# Designing a nanobody against a HIRAN domain-containing protein

The target is a HIRAN domain-containing protein from Lentimicrobium saccharophilum. Its modelled binding site is largely nonpolar, formed by the N-terminal helix and the loop after it, a nearby strand, and a helix later in the chain.

Target sequence: MNRLEFLKQILAGFGGFWLAGKRAEAKPAEKPEPVSLGIMPVAGYRYYDGKKIENRIKPGDKARLKREPENKYDRDAIAVYIMGHKIGYIPRRHNPVIALMMDQQANVNATIAYVNKEEEEEGRVWVEVSV

Starting nanobody sequence: QVQLVESGGGLVQAGDSLRLSCAASGRTSSILIMGWFRQAPGKERERVASIMWNGGITDYADSVKGRFTISRDNAKRTLYLQMNTLKPEDTAVYYCAALTSLRRGYWGQGTQVTVSS

All structures and outcomes here are computed rather than measured, so read every effect on binding as a prediction. Numbering runs sequentially along each chain, without an antibody scheme, and edits always belong to the binder.

At the start, binder F37, L99 and W107 rest against the target's N-terminal helix. CDR2 covers target F14 and V35, while binder R103 in CDR3 reaches target D76 and the later helix.

## CDR2 beside target F14 and V35

Is the I57T candidate predicted to bind more strongly than the starting design? No, it appears to bind more weakly and is set aside. Binder I57 lies against target F14 and V35, and with threonine the binder cannot be placed reliably. Threonine keeps the branched shape but brings a hydroxyl, probably a poor match for these nonpolar neighbors.

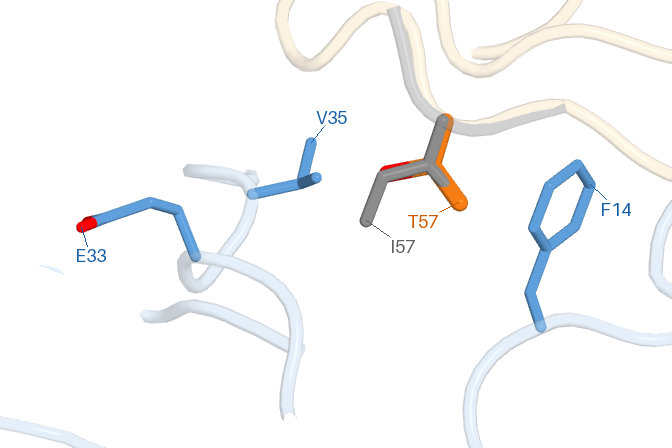
I57T laid onto the earlier pose, with the old side chain gray, the new one orange, and target F14, E33 and V35 blue. Each close-up shows one of several predicted models, with close polar atoms joined by dashes; only those that persist from model to model count as bonds in the text.

Does M52Y compromise predicted binding relative to the starting design? Yes, it does, so methionine stays. Binder M52 also touches target F14 and V35, whereas the tyrosine candidate yields no dependable pose. A flexible chain may fit here more easily than a rigid ring with a polar tip.

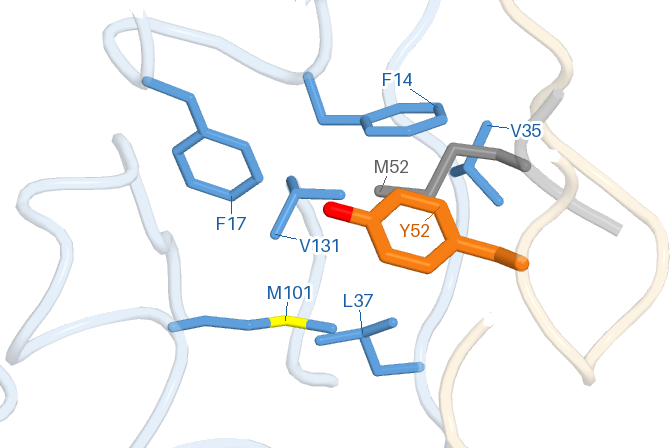
M52Y with target F14, V35, L37 and M101.

## CDR3 at the target's helices

What do L99K and R103F together do to expected affinity? They lower it, and neither is kept. Binder L99 sits among target F6, L7, I10 and L11. Binder R103 forms a salt bridge with target D76 and a hydrogen bond to the backbone of P96. The candidate's pose is uncertain. Placing a charge in a greasy patch and removing a salt bridge could each be costly, but their effects cannot be separated.

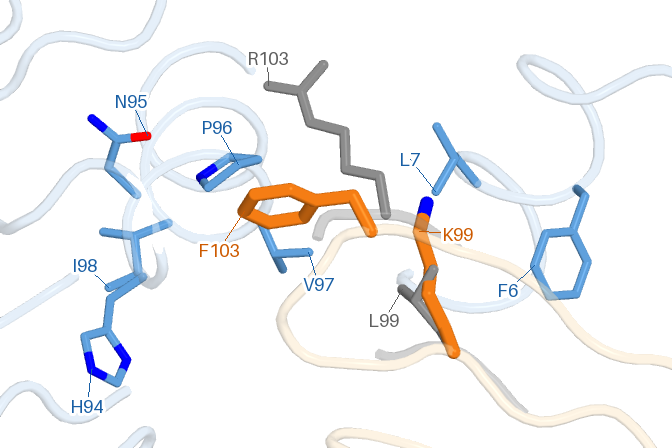
L99K and R103F laid onto the earlier pose, near target F6, L7, P96 and V97.

How does L99P compare with the starting design? It is predicted to underperform, and leucine remains. No reliable pose shows what becomes of leucine's contacts with the target's N-terminal helix. Proline has less reach and restricts the backbone, so it may both leave that surface uncovered and distort CDR3.

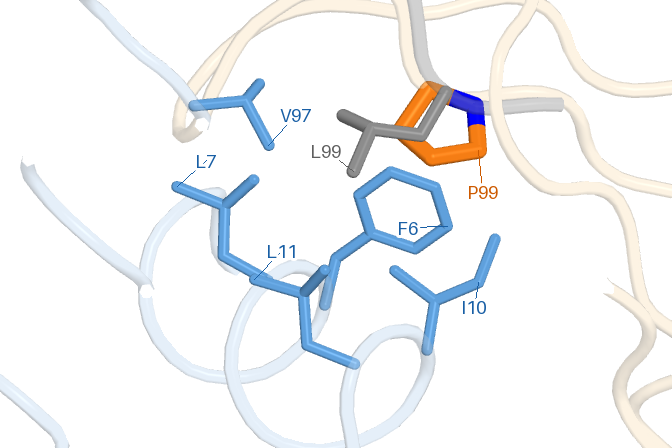
L99P laid onto the earlier pose, beside target F6, L7, I10 and L11.

## Around target G13, F14 and D76

Is the candidate carrying N54Q and D59R predicted to bind more strongly? No, it appears weaker than the starting design, and both edits are dropped. Binder N54 only grazes target V35 and S36, while binder D59 lies against target G13 and F14. The new contacts are unresolved. Arginine may be too long for that loop, although glutamine could also contribute to the loss.

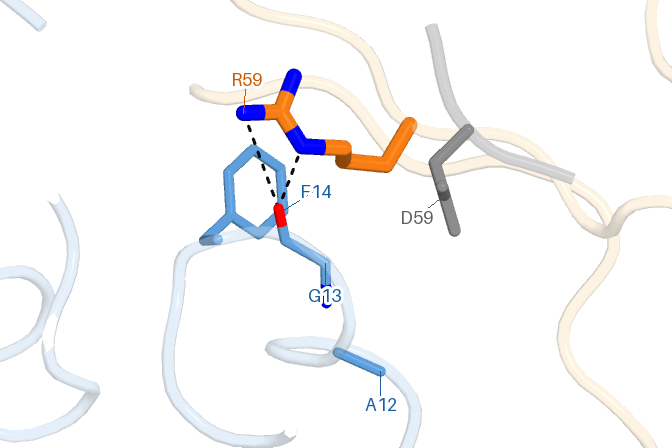
D59R with target A12, G13 and F14.

Do R103G and G105N compromise modelled binding? Yes, they do, and the starting design stands. Glycine cannot supply arginine's salt bridge to target D76 or its side-chain packing against P96, V97 and L100. Binder G105 merely brushes target F6, but replacing it could restrict the loop. With paired edits and no trustworthy pose, either explanation is tentative.

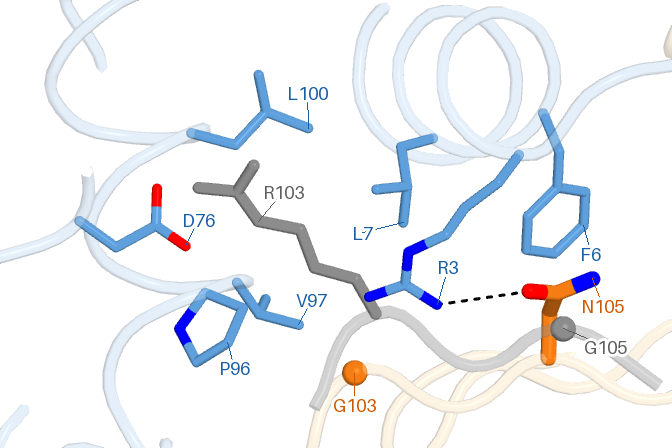
R103G and G105N with target F6, D76, P96, V97 and L100.

What does S50M do to predicted affinity? It lowers it, so serine is retained. Binder S50 sits against target F14, and the methionine candidate has no well-defined placement. There may be room for only a small side chain beside this loop.

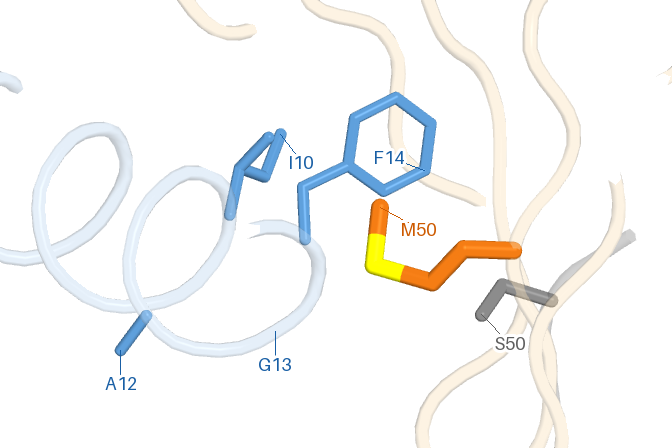
S50M with target I10, A12, G13 and F14.

## Between the target's strand and later helix

How does G55F fare against the starting design? It is predicted to outperform it by a wide margin and becomes the best design so far. Glycine makes no lasting contact, whereas phenylalanine reaches target L37, H94 and V97. The ring probably helps by burying surface between strand and helix. Elsewhere, binder I33 trades target F14 for V97, binder M52 gains target M101, and binder L99 gains target L100.

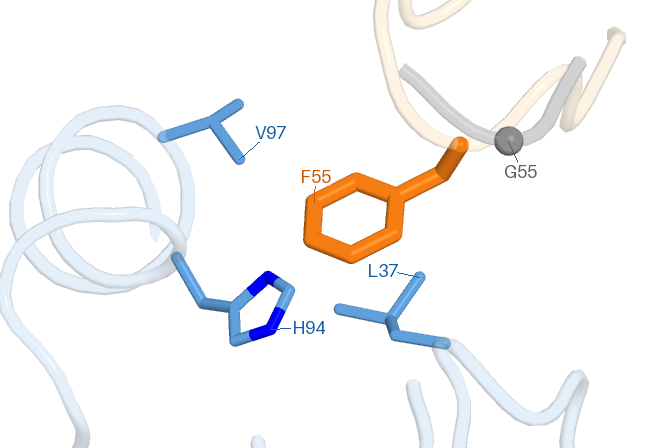
G55F with target L37, H94 and V97, the old binder laid onto the new pose.

Is the F55P candidate predicted to bind more strongly than the best design so far? No, it appears to bind far more weakly, and F55 is carried forward. Proline holds none of the ring's contacts with target L37, H94 and V97, and a new contact between binder M52 and target V97 does not compensate. This supports the inference that the ring's packing matters.

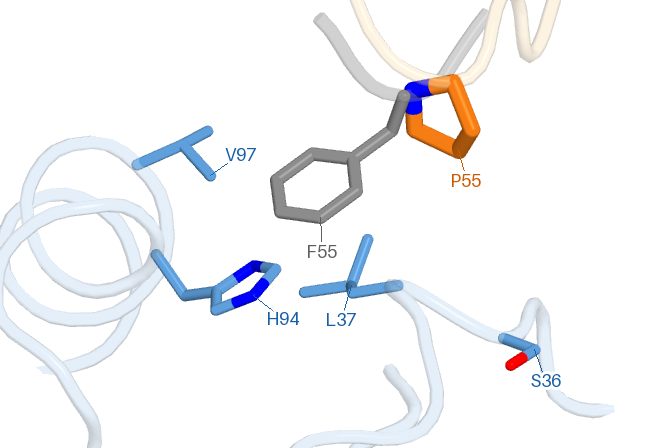
F55P with target S36, L37, H94 and V97.

## Along the target's N-terminal helix and loop

Do I33W and T58F compromise predicted binding relative to the best design so far? Yes, severely, and both are discarded. Binder I33 nestles against target I10, L11 and V97, while binder T58 scarcely meets target F14. The candidate cannot be positioned with confidence. Tryptophan may crowd the space between the helices, but its effect is not isolated.

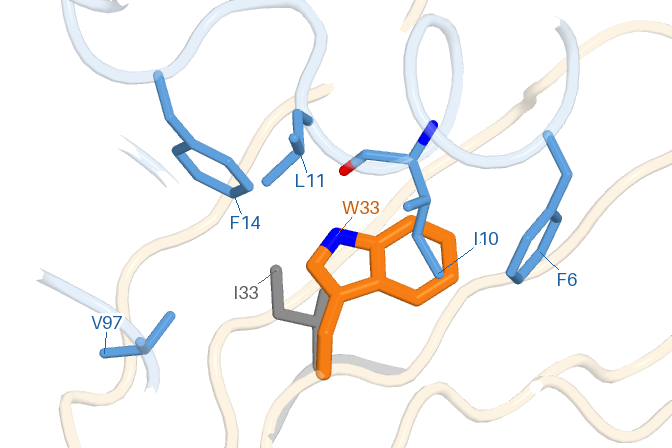
I33W laid onto the earlier pose, near target I10, L11, F14 and V97.

What do D59V and L99I do to computed affinity? They raise it, and both join F55 in the best design so far. Valine keeps aspartate's contacts with target G13 and F14, plausibly benefiting from having no charge to bury. Isoleucine keeps target F6, L7 and L100 but loses I10. Binder R47 and S50 gain hydrogen bonds to the target backbone at A12 and I10, respectively. Neither edit can take the credit alone.

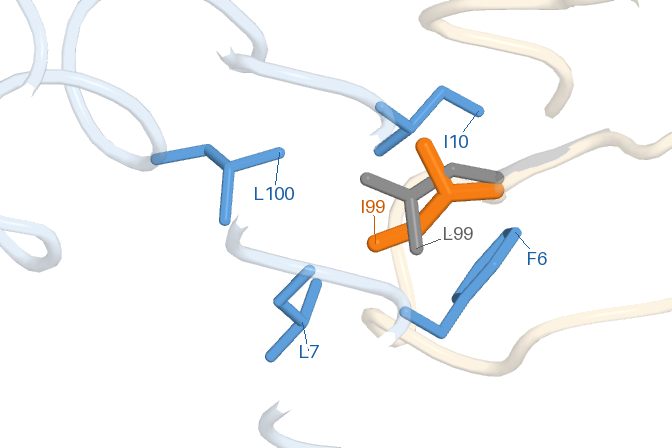
L99I with target F6, L7, I10 and L100.

## CDR2 and CDR3 across the site

How does the pair F55V and R103Q compare with the best design so far? It is predicted to underperform greatly and is not kept. Valine touches target P32 instead of L37, H94 and V97. Glutamine retains a backbone hydrogen bond to target R3 and meets H94, but loses the salt bridges arginine now makes with target D76 and D103. Binder L32 also leaves target V97. Both lost packing and lost charge pairing may matter.

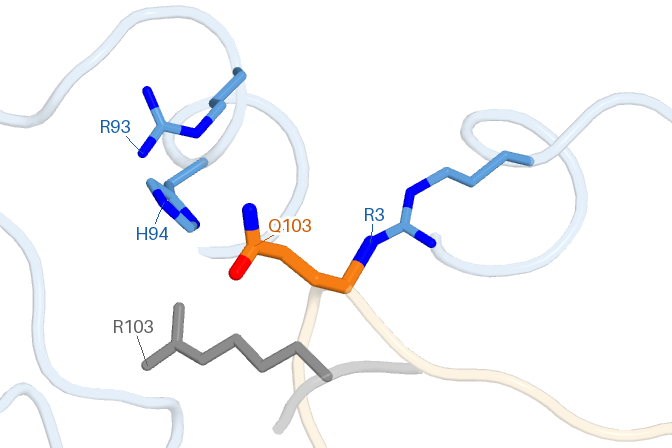
R103Q with target R3, R93 and H94, the old binder laid onto the new pose.

Is the L102F candidate predicted to bind more strongly? No, it appears comparable to the best design so far, and leucine stays. In the current pose, binder L102 only skims target R75, and phenylalanine finds no consistent partner. Extra nonpolar surface probably offers little when it remains off the target.

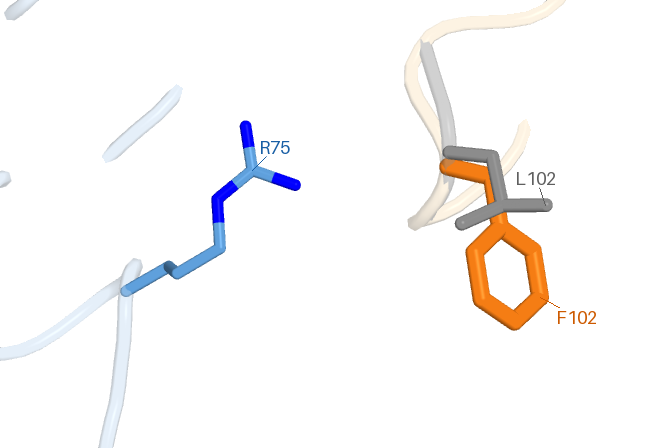
L102F with target R75.

Do V59I and I99F compromise expected binding? Yes, by a large amount, so binder V59 and I99 remain. The first fits against target G13 and F14, and the second against target F6, L7 and L100. Both replacements are nonpolar but larger, and no convincing pose emerges. One or both may overfill the available space.

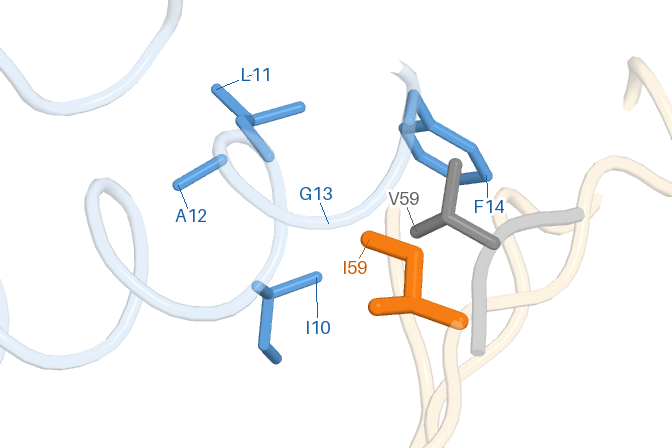
V59I with target I10, A12, G13 and F14.

What do I57L and R103K do to modelled affinity? They lower it, and neither is adopted. Leucine touches target F14 and V35 just as isoleucine does. Lysine keeps the salt bridge to target D76 and avoids arginine's close approach to the like charge of target R67, but loses target D103. Arginine's broader charged group may bridge both acids better, though leucine's different shape could also be responsible.

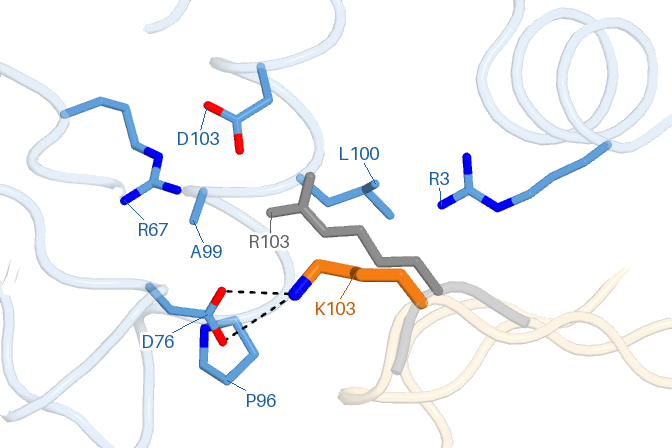
R103K with target R3, R67, D76, L100 and D103.

How does I57V measure up against the best design so far? It is predicted to outperform it and is carried forward. Valine preserves the contacts with target F14 and V35 and adds L37. Removing one carbon may let CDR2 settle closer to the strand. The loss with similarly sized threonine suggests that nonpolar character matters too, although that edit is made on the starting design.

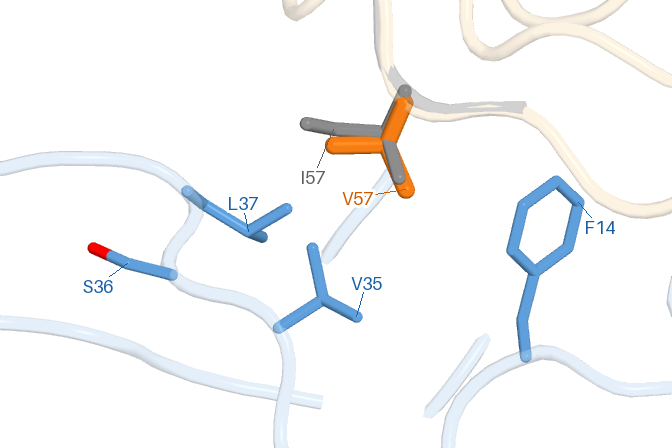
I57V with target F14, V35, S36 and L37.

Is the S101W candidate predicted to bind more strongly? No, it appears far weaker than the best design so far, and serine stays. Binder S101 makes only glancing contact with target R75, and the tryptophan candidate lacks a reliable pose. The contacts do not explain so large a loss, though the bulky ring might disturb CDR3.

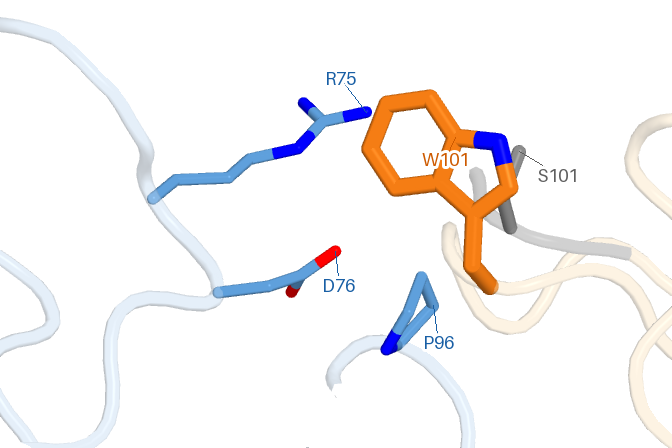
S101W laid onto the earlier pose, near target R75, D76 and P96.

## The whole interface

The best design overall carries G55F, I57V, D59V and L99I. It is predicted to bind far better than the start, and its interface is modelled with confidence.

Final nanobody sequence: QVQLVESGGGLVQAGDSLRLSCAASGRTSSILIMGWFRQAPGKERERVASIMWNFGVTVYADSVKGRFTISRDNAKRTLYLQMNTLKPEDTAVYYCAAITSLRRGYWGQGTQVTVSS

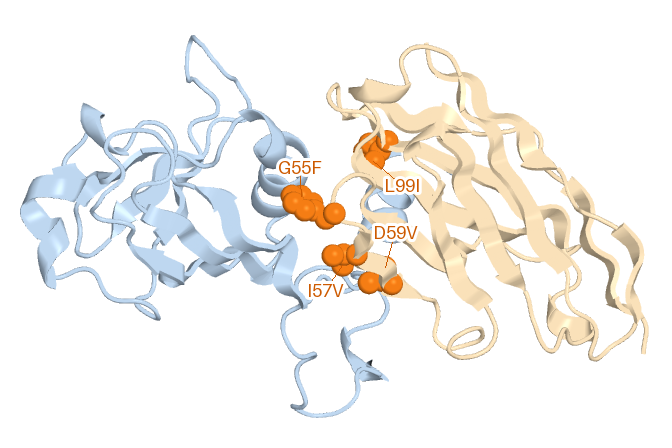
The final complex, with the target pale blue, the binder pale orange, and side chains that differ from the start as orange spheres.

The predictions favor a binder that covers this target's nonpolar surface with closely fitted side chains. The clearest preference is for phenylalanine at binder position 55, spanning target L37, H94 and V97. Compact nonpolar residues accompany it: valine at 57 and, supported only as a pair, valine at 59 and isoleucine at 99. The favored binder also keeps I33 between the helices, a small S50, a flexible M52, and R103 pairing with target D76 and D103. Its framework residues F37, R47 and W107 contact the target's N-terminal helix, but alternatives there are untested.

The predictions disfavor proline at binder positions 55 and 99, threonine at 57, and bulkier side chains at 50, 52 and 101. Paired edits also argue, less firmly, against large rings at 33 or 99, a charge at 99, side chains larger than valine at 59, and replacing arginine at 103.